The target is a phosphopantetheine-binding protein from Corynebacterium.

Target sequence: MTEENAVNNHTNEPQLTRESMKAGVGKIMNIPADQVEENESLVDQGLDSLRLVTLIEEWRTDGADIDFHAFLEADTLNEWYELLHI

Starting antibody Fv, numbered sequentially along each chain: VH: QVQLVQSGAEVRKPGASVKVSCKASGDGFGIHILSWVRQAPGQGLEWMGSILPIIDATAYAQKFQGRVTITADESTSTAYMELSSLRSEDTAIYYCARALGLRSGFGSWGKGTLVTVSS VL: DIQMTQSPSTLSASIGDRVTITCRASEGIKNRLAWYQQKPGKAPKLLIYKASTLQSGAPSRFSGSGSGTDFTLTISSLQPDDFATYYCQQAGTLTGTFGGGTKLEIK

This is the structural model for those sequences.
């Protein structure tokens, strides 16, 4: 199937930090990272289903252990940080 | 603005299964949450389950866990609901509905599919 | 599953009355609450989402309020077209649990 040999190279958990996640949200929403509000609703800031799925799949491909259902129900970046213990 | 076209009425005997389809017209099928809601004669609305097709994420009401399976085929823009081990109390109109967006209500509804379970 | 308790189950009212229907969630759901109107033989119609946002095309006499666990649908001045059954719904991301409904009848 796909990319099985790359899994070991992609399982580096330190790749996700508060800074990289905030930057990822900014990029997918086409706004500067410093305009992303960490304590405000991501949906209200413009995060729709497609952008959400795109972010999560990118992070899971990089090896992050993301509970997709929990991330779907979370409302803010700070809640995502809590789910990832960062 | 999306049309949800459901398959026709079904008659089944107790113990059988039924599979109802819901075809969405319009773009973006995979990124929209699609849900199944039933209504028995004279009764209220009963949410059965939902799917977000692009990641195959499903949730089911506890009452139906183990008997209902919701699937989606992105190539045909069609969702399916299969209910197994049918009983007479499963006689109902089965609606598909599509959410407006994340954490929003169901803005589009199919016309419903009558499923009758009788011996 | 989140439980939605809707009251009253039946409400009799006259044209012109102010009508209030309540809905309580078994746990906090923030503003993730929708209201629907259903007439016999038809699919439900969305009236309000996110607790208080009026759906396009819904009459302005409908309003919603509340957050957390307690929510209210208000019809400011009841019209003949408003005699129907009303449902609240917990509008989670993948979940969509309905209340038991309120049948609004002519007094």
């Amino acid at each position: 199937m796909t990319e099985e040999n790359a899994v070991n190279n992609h399982t580096n958990e330190p790749q996700l930090t508060r800074e990289s996640m905030k930057a990822g949200v900014g990029k997918i929403m086409n706004i500067p990272a410093d305009q992303v509000e960490e304590n405000e609703s991501l949906v209200d800031q413009g995060l729709d289903s497609l952008r959400l799925v795109t972010l999560i799949e990118e992070w899971r491909t990089d090896g992050a252990d993301i509970d997709f259902h929990a991330f779907l129900e979370a409302d803010t970046l700070n809640e995502w940080y809590e789910l990832l213990h960062i | 603005q999306v049309q949800l076209v459901q398959s026709g009425a079904e008659v089944r005997k107790p113990g059988a299964s039924v599979k109802v389809s819901c075809k969405a017209s319009g773009d973006g099928f995979g990124i929209h949450i699609l849900s199944w809601v039933r209504q028995a004669p004279g009764q209220g609305l009963e949410w059965m389950g939902s799917i977000l097709p692009i990641i195959d994420a499903t949730a089911y009401a506890q009452k139906f866990q183990g008997r209902v399976t919701i699937t989606a085929d992105e190539s045909t823009s069609t969702a399916y609901m299969e209910l197994s081990s049918l009983r007479s109390e499963d006689t109902a109109i089965y609606y598909c509905a599509r959410a407006l967006g994340l954490r929003s209500g169901f803005g589009s509804w199919g016309k419903g599919t009558l499923v009758t379970v009788s011996s | 599953d989140i439980q939605m308790t809707q009251s009253p189950s039946t409400l009799s009212a006259s044209i012109g009355d102010r009508v209030t229907i309540t809905c309580r969630a078994s746990e906090g759901i923030k503003n993730r609450l929708a209201w629907y109107q259903q007439k016999p033989g038809k699919a439900p119609k969305l009236l309000i989402y996110k607790a208080s946002t009026l759906q396009s095309g819904a009459p302005s006499r409908f309003s919603g309020s509340g957050s957390g666990t307690d929510f209210t649908l208000t019809i400011s001045s009841l019209q003949p077209d408003d005699f129907a059954t009303y449902y609240c719904q917990q509008a989670g991301t993948l979940t969509g649990t309905f209340g038991g409904g309120t049948k609004l009848e002519i007094k």

Every structure and every change in binding we discuss is a computer prediction, with nothing measured at the bench.

## Candidate 1: heavy A57V

We begin with heavy A57V, which is predicted to stabilize binding. The alanine, in CDR-H2, only grazes the target's His69. Valine adds two methyl groups and settles against both His69 and Phe68 on a target helix. The likely benefit is that a slightly larger nonpolar side chain covers ring surfaces that alanine leaves exposed. We keep Val57, and this candidate becomes the incumbent, the design to beat.

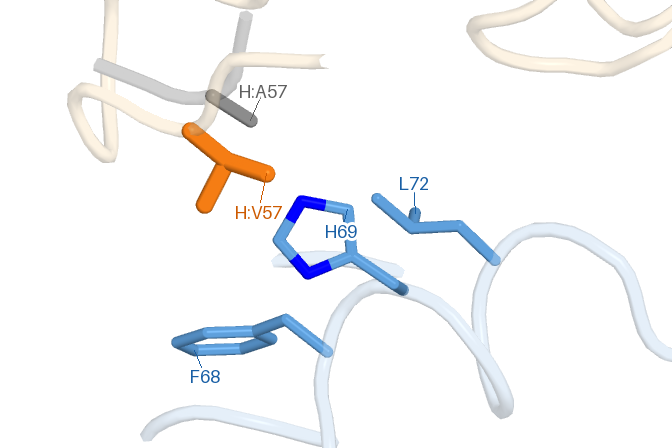
Heavy A57V beside the target's Phe68, His69 and Leu72, with the old side chain in gray, the new one in orange and the target's residues in blue. Dashes in these pictures mark polar contacts in a single prediction; the text follows the consensus of the predictions, so the two can differ.

## Candidate 2: heavy L52S

With heavy L52S, predicted affinity goes down. Heavy Leu52, also in CDR-H2, rests against the target's Leu72, one hydrophobic side chain on another. Serine is short and polar, so it would plausibly leave that surface uncovered. The variant's placement is too uncertain to confirm this, and we keep the leucine.

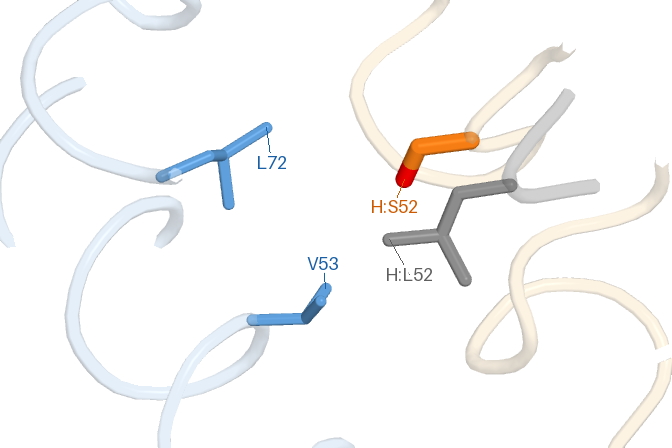
Heavy L52S with the target's Val53 and Leu72.

## Candidate 3: heavy V57P

Heavy V57P appears detrimental to modelled binding. Valine touches the target's Phe68 and His69, whereas proline holds on to His69 alone. Proline is similar in size, but its side chain curls back onto the backbone and restricts the loop. Like alanine, it misses Phe68, which suggests that reaching this ring is part of valine's advantage. Val57 stays.

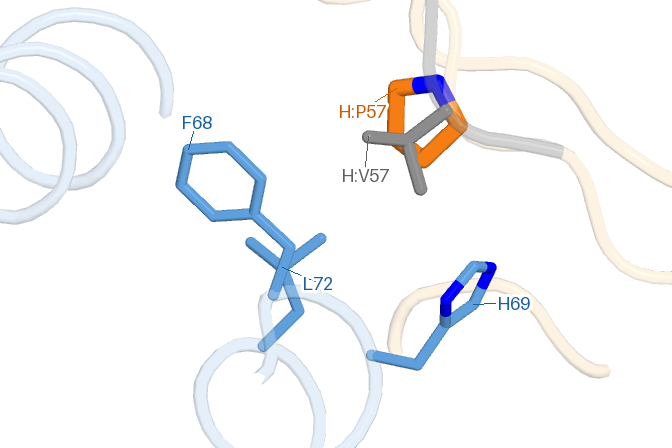
Heavy V57P with the target's Phe68, His69 and Leu72.

## Candidate 4: heavy R103G

For heavy R103G, the model expects binding to fall. Look at how much this CDR-H3 arginine does: it leans on the target's Val43, hydrogen-bonds to the backbone of Leu72 and Ala74, and forms a salt bridge with Asp75. Glycine makes no lasting contact. Light Arg32 picks up a hydrogen bond to the target's Ala74 backbone, and light Lys50 a salt bridge with Asp44, but these apparently cannot cover the loss. The arginine remains.

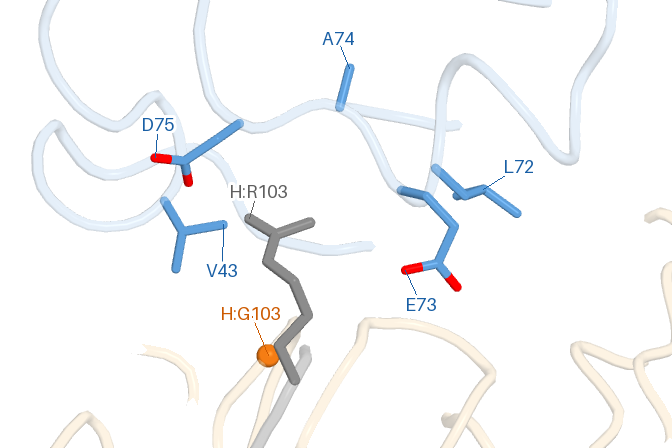
Heavy R103G with the target's Val43, Leu72, Glu73, Ala74 and Asp75.

## Candidate 5: light T93S

Light T93S yields a binder predicted to be about equivalent to the incumbent. In CDR-L3, threonine lies against the target's Leu72 and hydrogen-bonds to its backbone, while its own backbone bonds to Glu73. Serine keeps the hydroxyl and reproduces all of this, so threonine's extra methyl seems dispensable. With no gain, the incumbent stands.

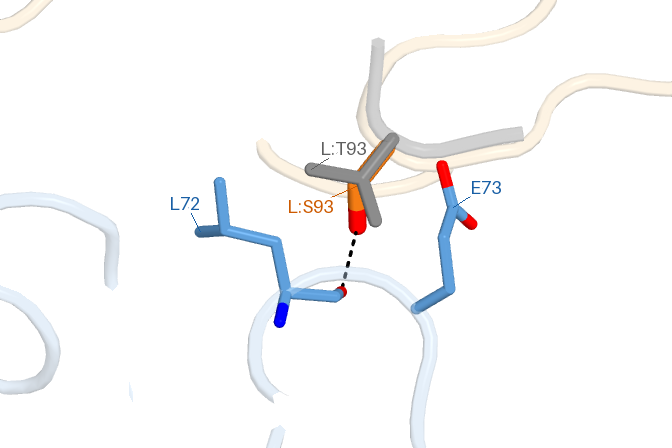
Light T93S with the target's Leu72 and Glu73.

## Candidate 6: heavy L52N

Heavy L52N is predicted to be strongly destabilizing for binding. Asparagine is close to leucine in size, but it offers a polar amide where leucine meets the target's Leu72. Burying an amide without hydrogen-bond partners is costly, which may be the trouble here. We have no reliable structure to test that idea, or to say why the drop is so large. We keep the leucine.

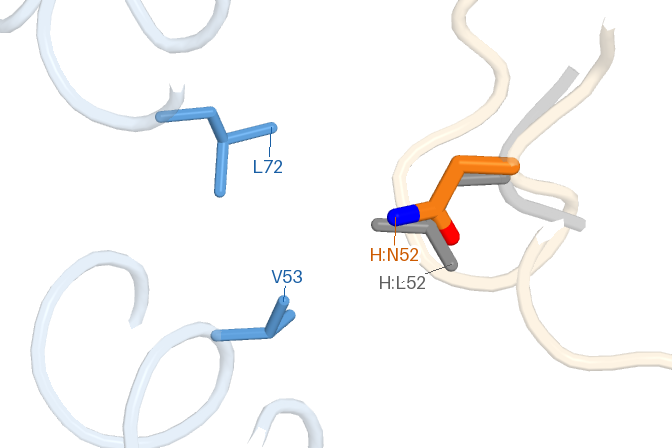
Heavy L52N with the target's Val53 and Leu72.

## Candidate 7: light L94R

Light L94R sends predicted affinity down. This CDR-L3 leucine touches the target's Leu72, and its backbone hydrogen-bonds to Glu73. Arginine lies against His69 instead, and the neighbors rearrange. Light Arg32 gains a salt bridge and light Thr93 a hydrogen bond with the target's Glu73. However, heavy Leu52 and light Thr93 lose interactions with the target's Leu72, and heavy Leu102 leaves Val43. The new polar contacts seem a poor trade for that packing, so Leu94 stays.

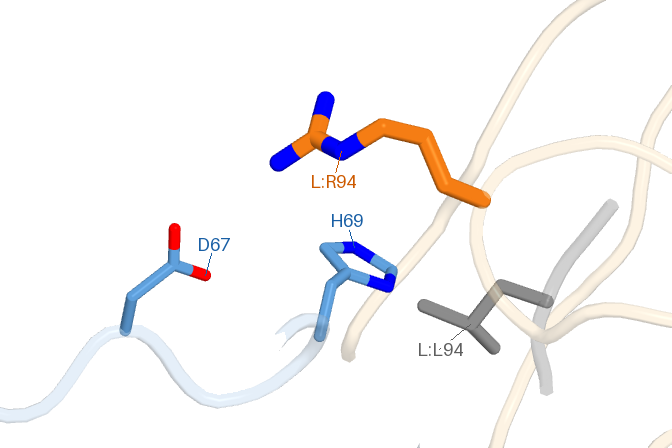
Light L94R with the target's Asp67 and His69, the old binder laid onto the new pose.

## Candidate 8: heavy A59Y

Heavy A59Y appears inconsequential for predicted binding. Alanine at this CDR-H2 position just brushes the target's His69, and tyrosine makes fuller contact with it. Heavy Val57 already touches that histidine, so perhaps there is little left to gain. An added contact need not improve a design, and we leave this one behind.

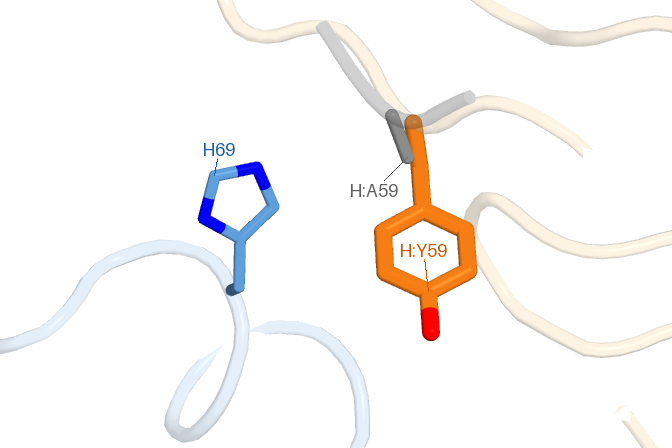
Heavy A59Y with the target's His69.

## Candidate 9: heavy L102F

For heavy L102F, the model expects weaker binding. In CDR-H3, leucine nestles among the target's Val43, Asp48 and Ser49. Phenylalanine keeps Val43 and Ser49, gives up Asp48, and reaches the target's Leu52 and Leu72. Meanwhile heavy Ile54 loses the target's Val53, and light Leu94 loses Leu72. The bulkier ring seems to make its contacts at its neighbors' expense. We retain Leu102.

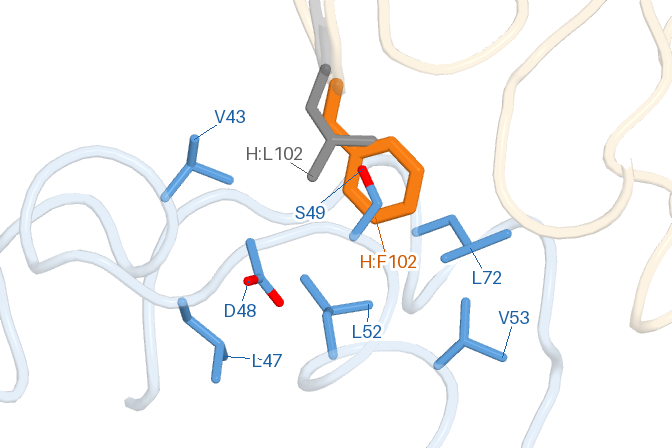
Heavy L102F with the target's Val43, Leu47, Asp48, Ser49, Leu52, Val53 and Leu72.

## Candidate 10: heavy I31Y

Heavy I31Y gives a binder computed to be roughly level with the incumbent. Both side chains at this CDR-H1 position rest on the target's Leu50. Tyrosine also shows a backbone hydrogen bond to Ser49, but isoleucine makes that bond in the starting design too. The position seems to accept either side chain, and Ile31 stays.

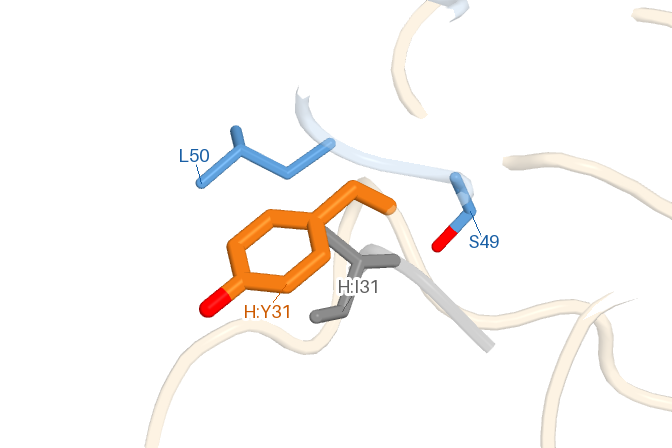
Heavy I31Y with the target's Ser49 and Leu50.

## Candidate 11: heavy L102R

The prediction for heavy L102R is a severe destabilization of binding. Leucine's neighbors include the target's Asp48, so a positive charge might sound attractive, but they also include nonpolar Val43. The variant cannot be placed with confidence. Taken with phenylalanine, it suggests a snug site that suits a medium-sized hydrophobic residue, where burying a charge would be especially costly. Leucine remains.

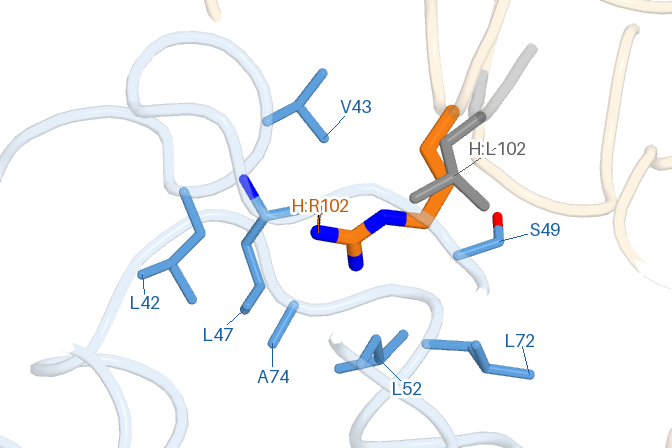
Heavy L102R with the target's Leu42, Val43, Leu47, Ser49, Leu52, Leu72 and Ala74.

## Candidate 12: heavy L102V / light L94I

With heavy L102V / light L94I, computed affinity drops. The heavy-chain leucine sits by the target's Val43, Asp48 and Ser49, and the light-chain one by Leu72 and Glu73. Both replacements stay hydrophobic but branch closer to the backbone, and valine is also shorter, so the fit may suffer. With an uncertain structure and neither replacement tried alone, we cannot assign the blame. Both leucines stay.

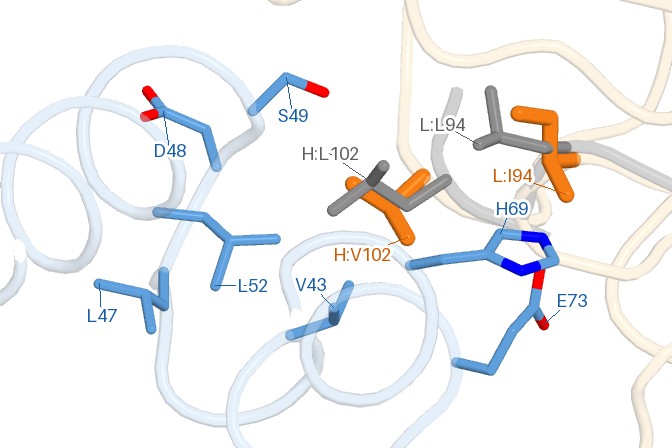
Heavy L102V / light L94I with the target's Val43, Leu47, Asp48, Ser49, Leu52, His69 and Glu73.

## Candidate 13: heavy L52V

Heavy L52V looks harmful to predicted binding. Valine preserves the nonpolar character of the leucine that meets the target's Leu72, but with less reach. Again we get no trustworthy placement. Since serine, asparagine and valine all fall short, the position probably needs leucine's length and shape as well as its hydrophobicity. The incumbent is unchanged.

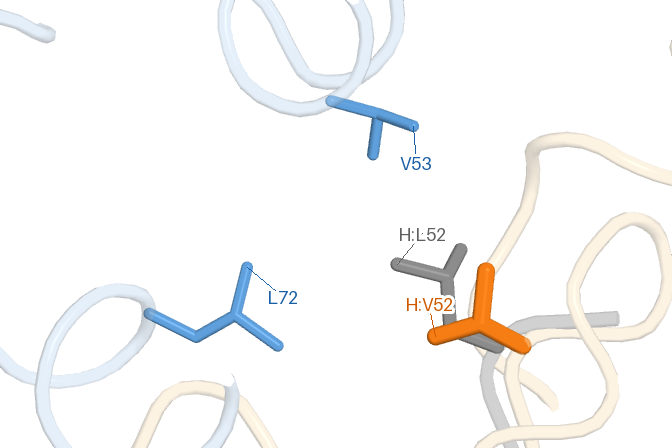
Heavy L52V with the target's Val53 and Leu72, the variant laid onto the earlier design's pose.

## Candidate 14: light R32Y

For light R32Y, the model expects binding to rise. This CDR-L1 arginine forms a salt bridge with the target's Asp75 and a hydrogen bond to the Glu73 backbone. Tyrosine lies against Asp75 and hydrogen-bonds to both it and Ser41. Heavy Arg103 gains packing and a backbone hydrogen bond at the target's Glu73, and light Lys50 pairs with Asp44, although heavy Leu52 slips off Leu72. A ring with a hydroxyl may suit this spot because it supplies both surface and hydrogen bonding while easing the crowding of positive charges. Tyr32 joins Val57 in the new incumbent.

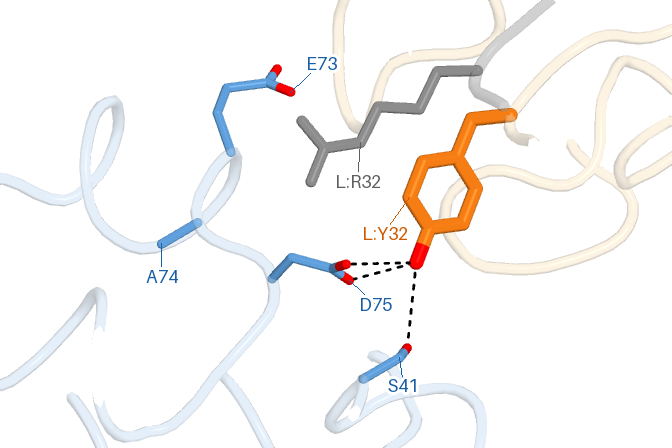
Light R32Y with the target's Ser41, Glu73, Ala74 and Asp75.

## Candidate 15: light K30N

Light K30N yields what is predicted to be a looser binder. The lysine, in CDR-L1, lies along the target's Asp75 and forms salt bridges with it and Glu79. Asparagine, shorter and neutral, manages only a hydrogen bond to Asp75. Elsewhere, heavy Leu52 regains the target's Leu72, and heavy Ile31 loses its backbone bond to Ser49. This acidic patch appears to prefer lysine's reach and charge, so Lys30 stays.

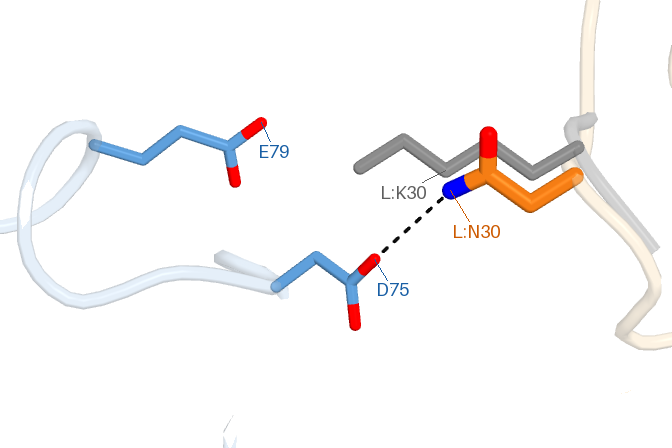
Light K30N with the target's Asp75 and Glu79.

## Candidate 16: heavy R103L / light T95G

Heavy R103L / light T95G is computed to destabilize binding. In this incumbent, heavy Arg103 engages the target's Glu73 through packing, a salt bridge and a backbone hydrogen bond. Leucine merely rests against Asp75. Light Thr95, in CDR-L3, only skims the target's Glu73, and glycine has no persistent contact. Light Tyr32 also loses its hydrogen bond to the target's Asp75, though heavy Leu52 recovers Leu72. Given R103G, we may suspect the missing arginine, but this pair does not isolate it. Neither replacement is kept.

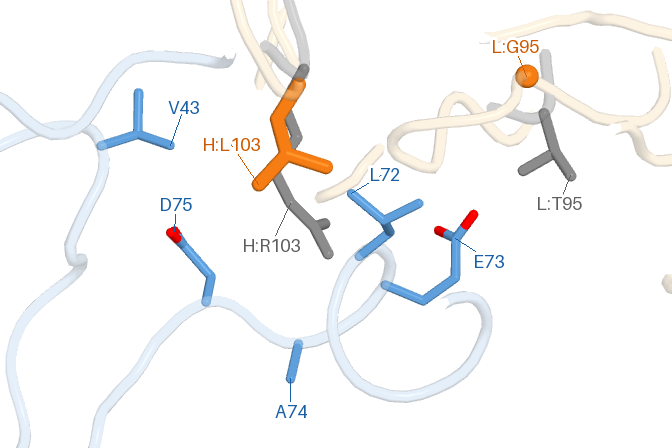
Heavy R103L / light T95G with the target's Val43, Leu72, Glu73, Ala74 and Asp75.

## Candidate 17: light G92H/T93S

With light G92H/T93S, predicted affinity goes up. Gly92 in CDR-L3 hardly reaches the target's Glu73, whereas histidine lies against it and hydrogen-bonds to both its side chain and its backbone. Light Ser93 still touches the target's Leu72 and hydrogen-bonds to Glu73, but lacks threonine's bond to the Leu72 backbone.

Around them, heavy Leu52 returns to the target's Leu72, and heavy Arg103 shifts its packing from Glu73 to Val43. Heavy Val57 loses the target's Phe68, and light Leu94 its backbone bond to Glu73. Because T93S alone was neutral, histidine is the likelier contributor, but that comparison used an earlier incumbent and the two may cooperate. We carry both forward.

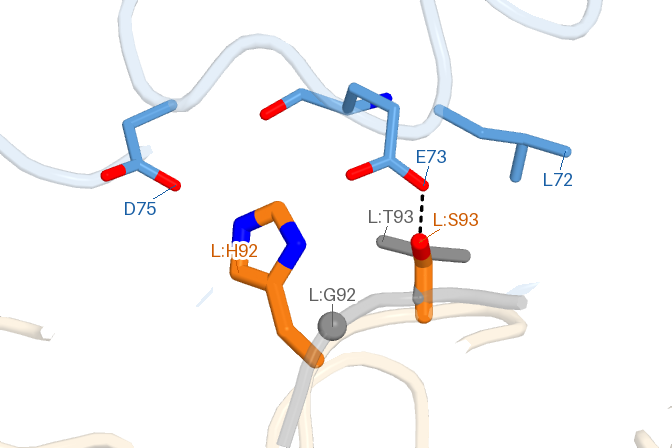
Light G92H/T93S with the target's Leu72, Glu73 and Asp75.

## Candidate 18: light K50M

Light K50M appears highly detrimental to modelled binding. This CDR-L2 lysine forms a salt bridge with the target's Asp44. Methionine is similarly long but uncharged, and scarcely reaches it. Heavy Leu102 also loses the target's Asp48 and Ser49, and heavy Ile31 its backbone bond to Ser49. New packing of heavy Val57 against the target's Phe68, and light Ser93 against Glu73, does not compensate. The salt bridge may help seat this whole side of the interface, and we keep Lys50.

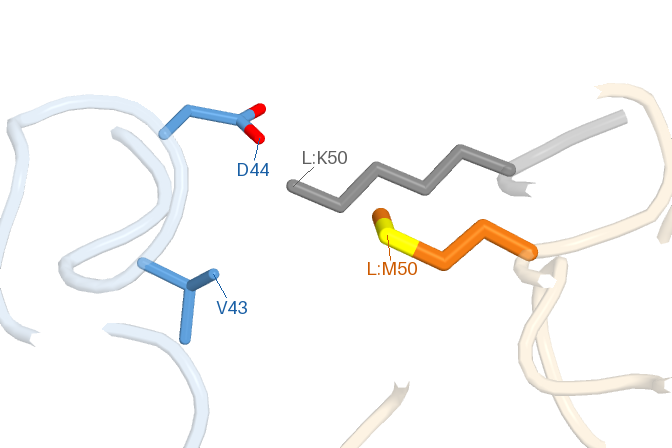
Light K50M with the target's Val43 and Asp44.

## What this target wants

The best design is candidate 17, carrying heavy A57V and light R32Y/G92H/T93S. It is predicted to bind far better than the starting antibody, with moderate confidence in the modelled interface.

Its sequence: VH: QVQLVQSGAEVRKPGASVKVSCKASGDGFGIHILSWVRQAPGQGLEWMGSILPIIDVTAYAQKFQGRVTITADESTSTAYMELSSLRSEDTAIYYCARALGLRSGFGSWGKGTLVTVSS VL: DIQMTQSPSTLSASIGDRVTITCRASEGIKNYLAWYQQKPGKAPKLLIYKASTLQSGAPSRFSGSGSGTDFTLTISSLQPDDFATYYCQQAHSLTGTFGGGTKLEIK

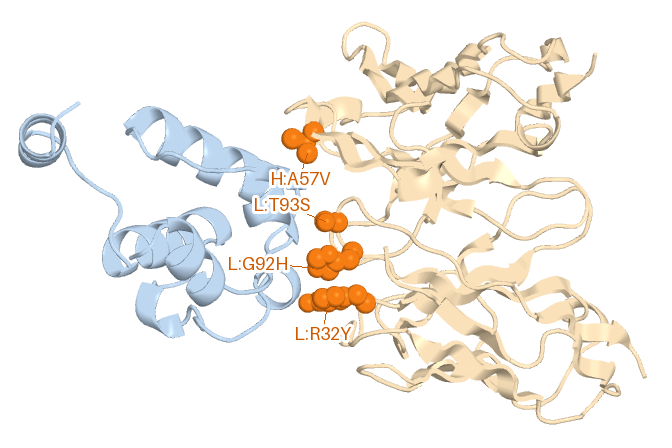
The whole final complex, with the target in pale blue, the binder in pale orange and the side chains that differ from the start as orange spheres.

Across the target's largely nonpolar surface, the predictions favor well-fitted aliphatic side chains. That means heavy Leu102 by the target's Val43, Asp48 and Ser49, heavy Leu52 by Leu72, and heavy Val57 by His69. Heavy Ile31 covers the target's Leu50, while heavy Ile54 and Ile55, never varied, cover Val53 and Phe68.

At the target's acidic residues, they favor a mix of positive charges and hydrogen-bonding rings. Light Lys50 pairs with the target's Asp44, and light Lys30 and heavy Arg103 with Asp75, the arginine also bonding to the backbone from Leu72 to Ala74. Light Tyr32 is preferred to arginine beside the target's Asp75, and light His92 together with Ser93 suits Glu73.

The predictions argue against removing the charge at light 30, light 50 or heavy 103, and against putting arginine at heavy 102 or light 94. They also disfavor polar or shorter residues at heavy 52, phenylalanine at heavy 102 and proline at heavy 57. Tyrosine at heavy 31 or 59 is tolerated, but brings no expected gain.